# A minibinder at the sheet edge of a Bacteroidales DNA-binding protein

The starting design, a minibinder of 72 residues, lay against a DNA-binding protein from Bacteroidales through a strand, a loop and a helix. Every structure and effect on binding described here came from computational prediction, and none from laboratory measurement.

Target sequence: MNGIGWITVAEAARLCGTDELRITLWMNGNHIAYARFDGILMIDGASLAALFSRNRVATIYEDVAQQRGKPGRPGRLRRLLDTPLDTFGLSQRIVRACRELGVFTVEHLLVHLRRFRFSRLYCVRNFGSGSAAETLRRLRQDGLTDSGSPRDFKVLYP

Starting design: MKGPNIEEVIVRVDGKRFLVTVDYEAKLIKIKQLDSKKKSTIDVYHPDLNMSFREHIRLARSAIRQFLKLNQ

A model of the two together, with the target as the first chain:
């Protein structure tokens, strides 16, 4: 493992039995070390090895292994993204505001926040900074954002 | 001008000198080769962990070795 060195995103996906999207999620979530060598993106193989020794990586890795053993069955990440917001543990005030904007699933919400942050949601009645902070805190619990602050956060899903 | 929480050191790998700038706030290691006409850059992003300065330099040296390998 420590002898892998620096590998491409494609090689990392192959080694982990997953796709490049999931490797990108790990990079965006600051779960692994990576570098740009004159714009060429590479992953630190030692960082991947360290991640595999943690419970968090084991969970992601189990999702990949489960998908490979049962064709057509979505992995844990896909199931998370497909989760209806009304079952995701958000207050009804937040769920209703998202529904008004056509945002029904976790994936819809992440795409929306990447494009508009909270500018559109703040236009919905009874949605303010408290609701935005609650939304980010809940998403952070699953590693989908890096902060609970509406003014300073990144969406960690491409 | 340097921002807060920045440390710099010159690191020698395979007879070549590199300026390694550790930005603790940005969790970024910027690396520039000093003895080269080409202005190549290495930007290393690392996990939000409590890495020591020594651990930063170890990661930087690993990246430098990879950079040299890519440019042979």

The binder's fourth strand ran along a target strand, with Thr41, Asp43 and Tyr45 making backbone hydrogen bonds to target Asp38, Arg36 and Tyr34, respectively. In the following loop, binder Pro47 rested on target His31, Ile32 and Ala33. The helix, from binder Leu59 to Leu70, covered target Trp6, Phe37 and Met42. Each step altered the running best, initially this design, and substitutions were carried forward only when the variant improved on it.

## The loop after the pairing strand

In step 1, the binder with proline 47 to glycine, aspartate 48 to glutamate and glutamine 66 to methionine was a weaker predicted hit than the running best. Glycine gave up the proline's packing and only grazed target Asn30, while position 48 traded a faint contact with Asn30 for one with target Arg54. Methionine kept the glutamine's partners, target Trp6, Phe37 and Met42. Nothing evidently compensated for the lost packing, which may explain the decline in this setting.

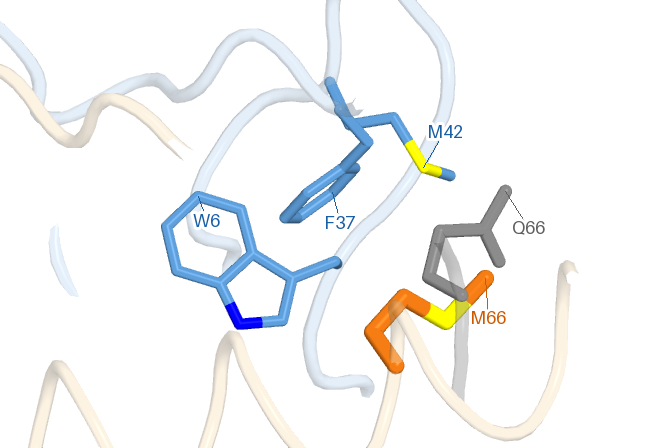
Glutamine 66 to methionine, with the old side chain gray, the new one orange, and target Trp6, Phe37 and Met42 blue. Throughout, dashed lines are the polar contacts of just the one model drawn; some don't hold up in repeat predictions, and the text doesn't count them.

As a variant of the running best, step 2, with threonine 41 to histidine, proline 47 to serine, alanine 63 to phenylalanine and leucine 70 to phenylalanine, was predicted to be a far weaker binder. It could not be placed reliably on the target. Binder Ala63 had fitted against target Trp6 and Phe37, and Leu70 against Phe37, so the added rings may have crowded an already aromatic surface.

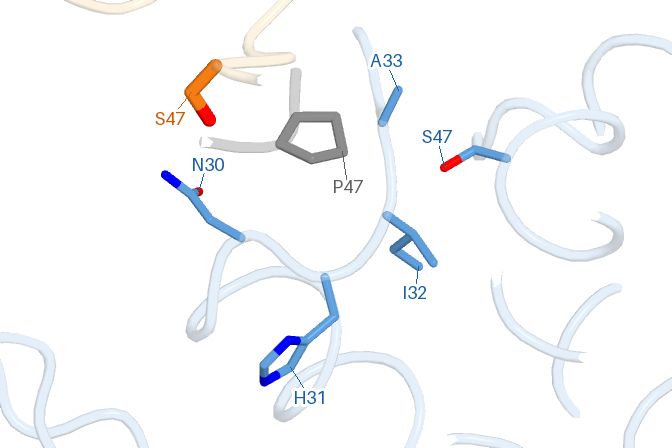
Proline 47 to serine, laid onto the earlier pose, with target Asn30 to Ala33 and the target's own Ser47.

Step 3 evaluated isoleucine 42 to valine, proline 47 to tyrosine, alanine 63 to methionine and glutamine 66 to phenylalanine, and the result was modelled as a far looser binder than the running best. No dependable arrangement emerged. Binder positions 42, 63 and 66 had all met target Phe37, and shrinking one while enlarging the others plausibly spoiled their joint fit.

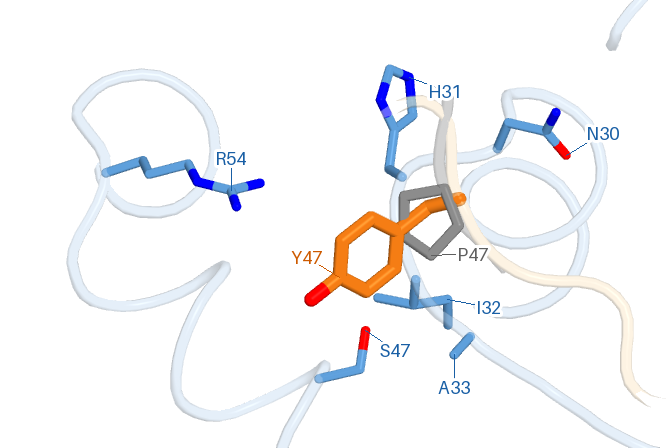
Proline 47 to tyrosine, laid onto the earlier pose, with target Asn30 to Ala33 and Arg54.

In step 4, the binder with proline 47 to valine, leucine 59 to phenylalanine and serine 62 to valine was a much weaker predicted hit than the running best. Its position was uncertain. Binder Leu59 had lain against target Trp6 and Ser62 had hydrogen-bonded to it. Valine has no hydroxyl for that bond and is a poor helix former, either of which could have contributed.

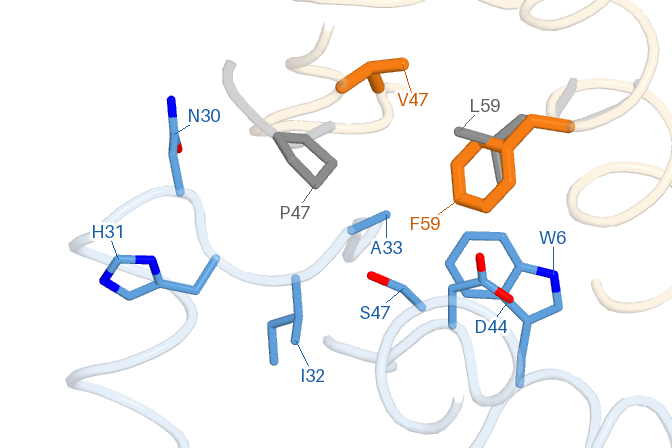
Proline 47 to valine and leucine 59 to phenylalanine, laid onto the earlier pose, with target Trp6, Asn30 to Ala33 and Asp44.

## The strand and helix around target Trp6 and Phe37

As a variant of the running best, step 5, with threonine 41 to asparagine, valine 44 to tryptophan and alanine 63 to glutamine, was computed to bind far more weakly. The complex was poorly defined. Binder Val44 had sat on target Ala35, whose short side chain implies a close approach, probably leaving little room for an indole.

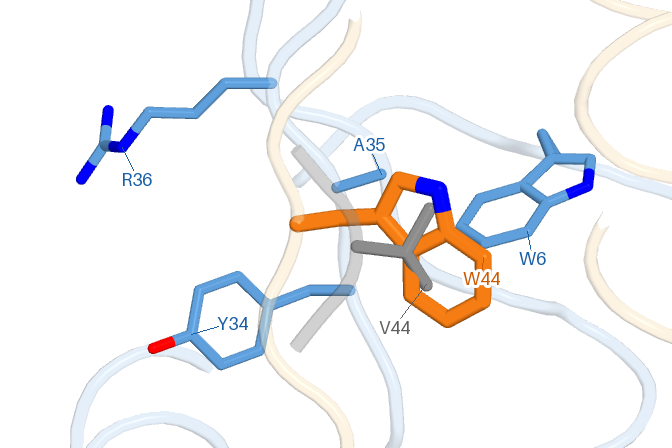
Valine 44 to tryptophan, laid onto the earlier pose, with target Trp6, Tyr34, Ala35 and Arg36.

Step 6 evaluated lysine 38 to arginine, leucine 59 to valine, serine 62 to aspartate and alanine 63 to lysine, and predicted binding was far looser than for the running best. No trustworthy placement was found. Binder Lys38 had lacked a steady partner, but the other residues had all engaged target Trp6. Charged groups are costly to strip of water, and likely suited this aromatic patch badly.

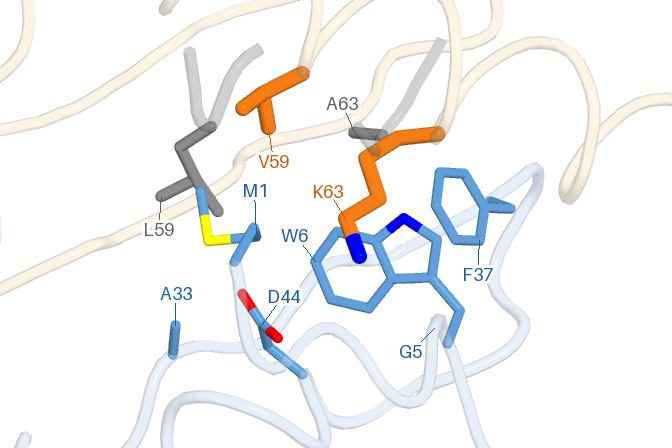
Alanine 63 to lysine and leucine 59 to valine, with target Trp6, Ala33, Phe37 and Asp44.

In step 7, the binder with isoleucine 42 to glutamine, histidine 46 to serine and leucine 59 to tyrosine was a far weaker predicted hit than the running best. Gln42 and Tyr59 retained their predecessors' packing and added hydrogen bonds to target Asp38 and Asp44, respectively, while Ser46 lost the histidine's faint contacts. The binder shifted, bringing its Ile31 onto target Phe37 and its Leu70 onto target Met42. However, binder Thr41 lost its backbone pairing, Pro47 left target Ile32, and Gln66 left target Phe37. The new bonds apparently did not repay the disturbed fit.

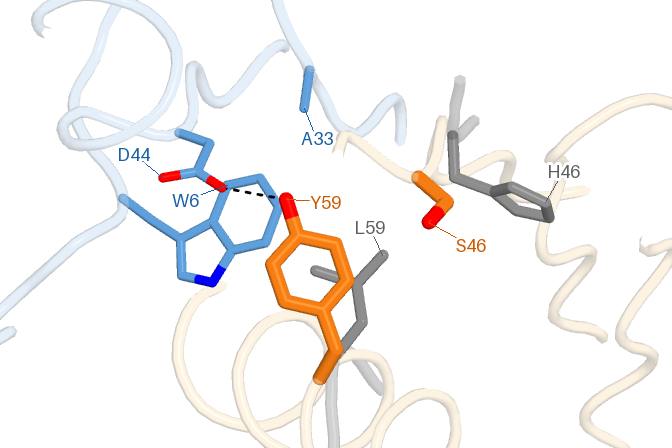
Leucine 59 to tyrosine and histidine 46 to serine, with target Trp6, Ala33 and Asp44.

As a variant of the running best, step 8, with isoleucine 42 to leucine, leucine 49 to phenylalanine, leucine 59 to proline and leucine 70 to alanine, was expected to be a much weaker binder. Its docking was unresolved. Proline lacks the amide hydrogen that a helix uses and may have distorted the stretch facing target Trp6, while alanine offered less surface to target Phe37.

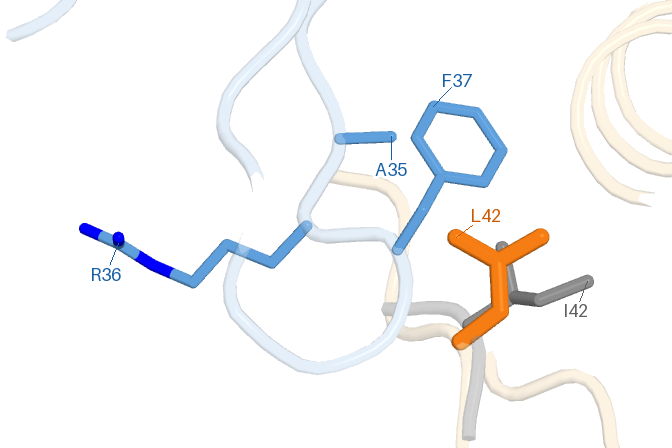
Isoleucine 42 to leucine, laid onto the earlier pose, with target Ala35, Arg36 and Phe37.

Step 9 evaluated tyrosine 45 to proline, phenylalanine 67 to isoleucine and leucine 70 to valine, giving a binder modelled as far looser than the running best. Pro45 still touched target Tyr34 but lost the backbone hydrogen bond, consistent with proline's inability to donate one. Ile67 stayed on target Phe37, whereas Val70 fell out of steady contact. Binder Ser40 and Thr41 also released target Asp38, although Leu59 gained packing with target Asp44.

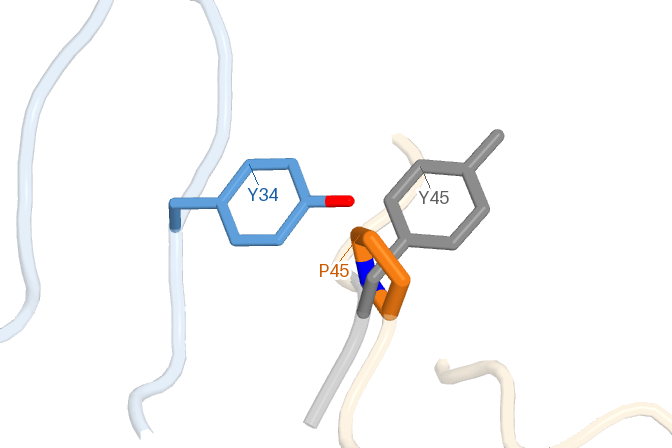
Tyrosine 45 to proline beside target Tyr34, with the old binder laid onto the new pose.

In step 10, the binder with aspartate 43 to asparagine, tyrosine 45 to leucine and alanine 63 to threonine was a far weaker predicted hit than the running best. It found no well-defined seat. Removing the ring that had met target Tyr34, or putting a branched polar group against target Trp6 and Phe37, might have been responsible.

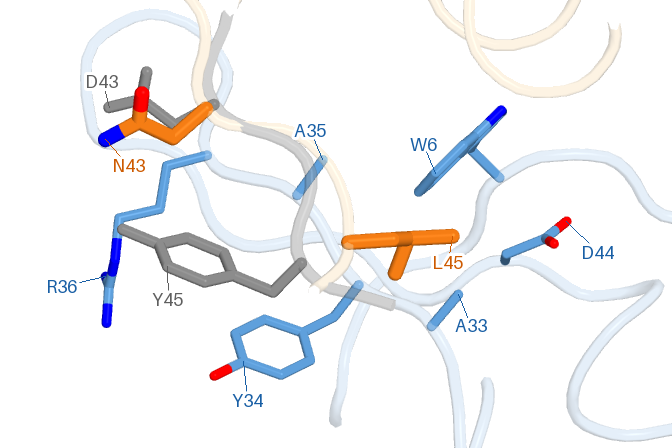
Tyrosine 45 to leucine and aspartate 43 to asparagine, laid onto the earlier pose, with target Trp6 and Ala33 to Arg36.

## The junction of strand and loop

As a variant of the running best, step 11, with aspartate 43 to asparagine, histidine 46 to alanine and proline 47 to glycine, was predicted to be a stronger binder, and all three substitutions were carried forward. The histidine's glancing contacts and the proline's packing gave way to backbone hydrogen bonds, from Ala46 to target Arg120 and from Gly47 to target Asn30. Binder Leu59 also reached target Asp44. In exchange, position 43 lost its pairing with target Arg36, and binder Ser40 and Thr41 their bonds to target Asp38. A trimmer, more flexible loop may have presented its backbone better. Since Gly47 and Asn43 had each appeared in a losing variant, the combination seemed to matter.

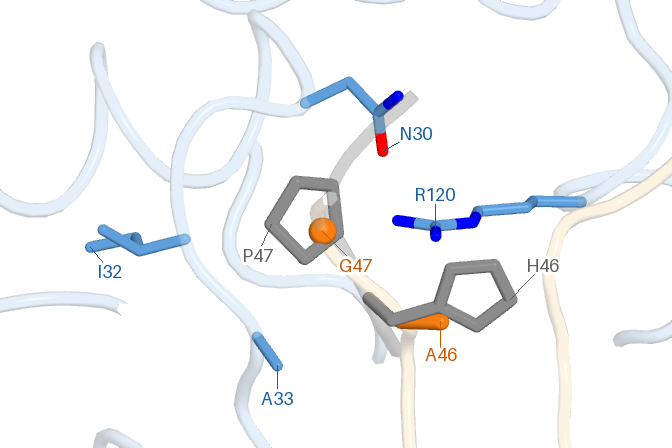
Proline 47 to glycine and histidine 46 to alanine, with the old binder laid onto the new pose beside target Asn30, Ile32, Ala33 and Arg120.

Step 12 evaluated valine 44 to methionine, tyrosine 45 to phenylalanine, leucine 59 to alanine and serine 62 to methionine, and computed binding was far looser than for the new running best. No credible complex resulted. Binder Tyr45 had by now been nestled against target Tyr34, Leu101 and Arg120, and phenylalanine preserved its ring. The more drastic changes were the longer side chain facing target Ala35 and the removal of leucine's bulk and serine's hydroxyl from target Trp6, though none was isolated.

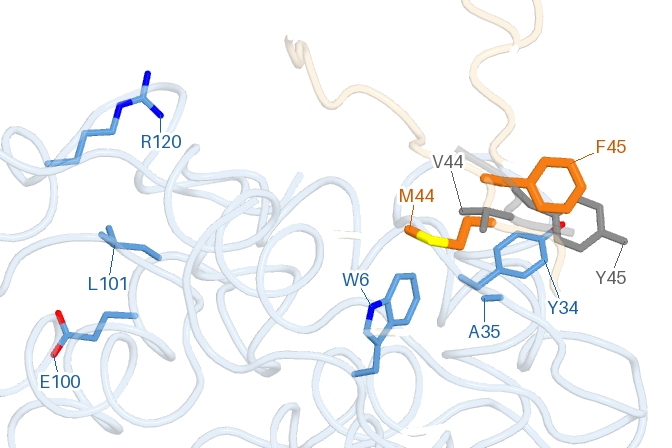
Tyrosine 45 to phenylalanine and valine 44 to methionine, with target Tyr34, Ala35, Leu101 and Arg120.

In step 13, the binder with lysine 30 to phenylalanine, valine 44 to tryptophan and aspartate 48 to glutamine was a much weaker predicted hit than the running best. Its orientation remained in doubt. Binder Lys30 and Asp48 had merely brushed target Cys123 and Asn30, respectively, so crowding at position 44 was again a reasonable suspicion.

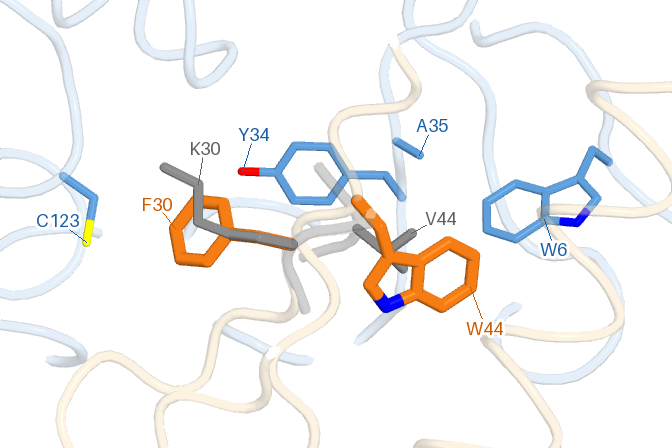
Valine 44 to tryptophan and lysine 30 to phenylalanine, laid onto the earlier pose, with target Trp6, Tyr34, Ala35 and Cys123.

As a variant of the running best, step 14, with lysine 2 to aspartate, glutamate 7 to arginine, aspartate 48 to glutamate and leucine 49 to proline, was predicted to be a stronger binder, and all four substitutions were kept. Where Asp48 had skimmed target Asn30, Glu48, longer by a methylene, formed a salt bridge with target Arg54. Pro49 lightly touched target Asn30 and Arg115, and binder positions 2 and 7 had no steady contact before or after. The bridge was the likeliest benefit. Glutamate had only grazed Arg54 in step 1, so the remodelled loop, perhaps stiffened by proline, may have helped to aim it.

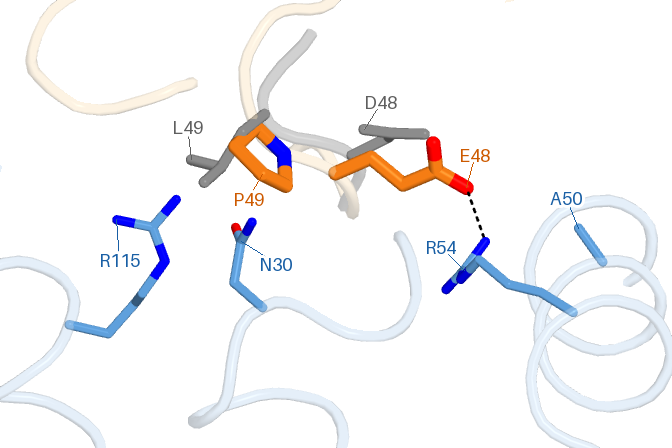
Aspartate 48 to glutamate and leucine 49 to proline, with target Asn30, Ala50, Arg54 and Arg115.

Step 15 evaluated tyrosine 45 to serine, glycine 47 to leucine and alanine 63 to isoleucine, and the result was modelled as a far looser binder than the running best. It could not be positioned with any assurance. Serine removed the ring lying against target Tyr34, Leu101 and Arg120, while the other substitutions added bulk where loop and helix probably had little space.

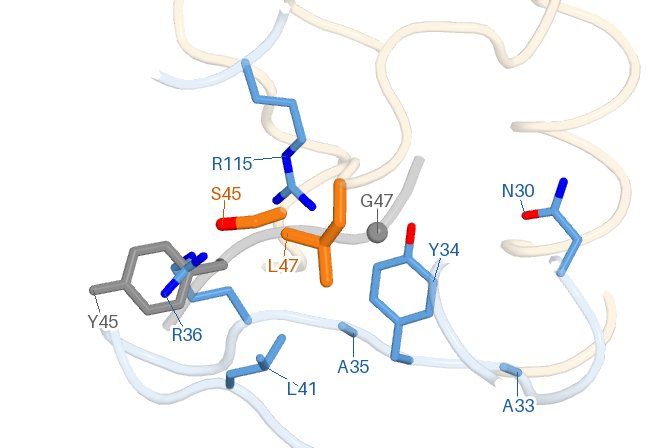
Tyrosine 45 to serine and glycine 47 to leucine, with target Asn30, Ala33 to Arg36 and Arg115.

## The helix face and the periphery

In step 16, the binder with aspartate 14 to arginine, aspartate 23 to asparagine and glutamine 66 to methionine was a stronger predicted hit than the running best, and replaced it. In the preceding design, Gln66 had reached only target Trp6 and Phe37. Met66 took in target Met42 as well, and binder Ala46 gained a backbone hydrogen bond to target Asn30. Position 14 still had no steady partner, and position 23 still just grazed target Cys123. A flexible nonpolar side chain plausibly suited the hydrophobic patch, although it had not rescued step 1, and the change in net charge may also have counted.

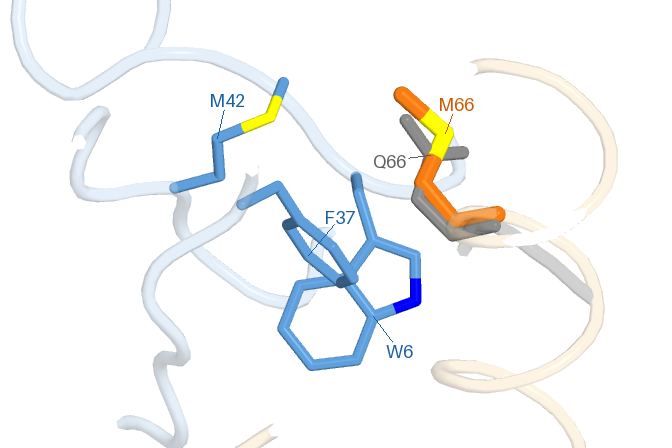
Glutamine 66 to methionine, with target Trp6, Phe37 and Met42.

## The whole interface

The design from step 16 was the best overall, with a confidently modelled interface and far better predicted binding than the start.

Final design: MDGPNIREVIVRVRGKRFLVTVNYEAKLIKIKQLDSKKKSTINVYAGEPNMSFREHIRLARSAIRMFLKLNQ

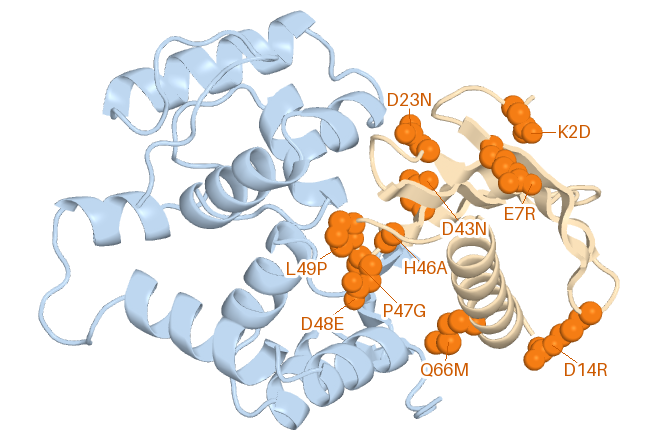
The final complex, with the target pale blue, the binder pale orange and side chains that differ from the start as orange spheres.

In this complex, binder residues 25 to 28 also lay along target Ser119, Arg120 and Cys123. The design contained every substitution rejected together in step 1, a reminder that their value depended on the surrounding sequence. No substitution was tested alone, so preferences at single positions remained inferences.

On the strand, the predictions favored a compact Val44 over target Ala35 and a Tyr45 that paired with target Tyr34 while packing against it, Leu101 and Arg120. Pairing with target Arg36 and Asp38 appeared dispensable once the loop made its own hydrogen bonds. In that loop they favored small Ala46 and Gly47, with backbones available to target Asn30 and Arg120, followed by Glu48 reaching target Arg54, and Pro49. On the helix they favored Leu59 and a hydrogen-bonding Ser62 at target Trp6, a small Ala63, and nonpolar Met66, Phe67 and Leu70 around target Phe37. They disfavored combinations that enlarged binder positions 44 or 63, replaced Tyr45, Leu59 or Ser62, brought charge against the aromatic patch, or put proline into the pairing strand or the helix.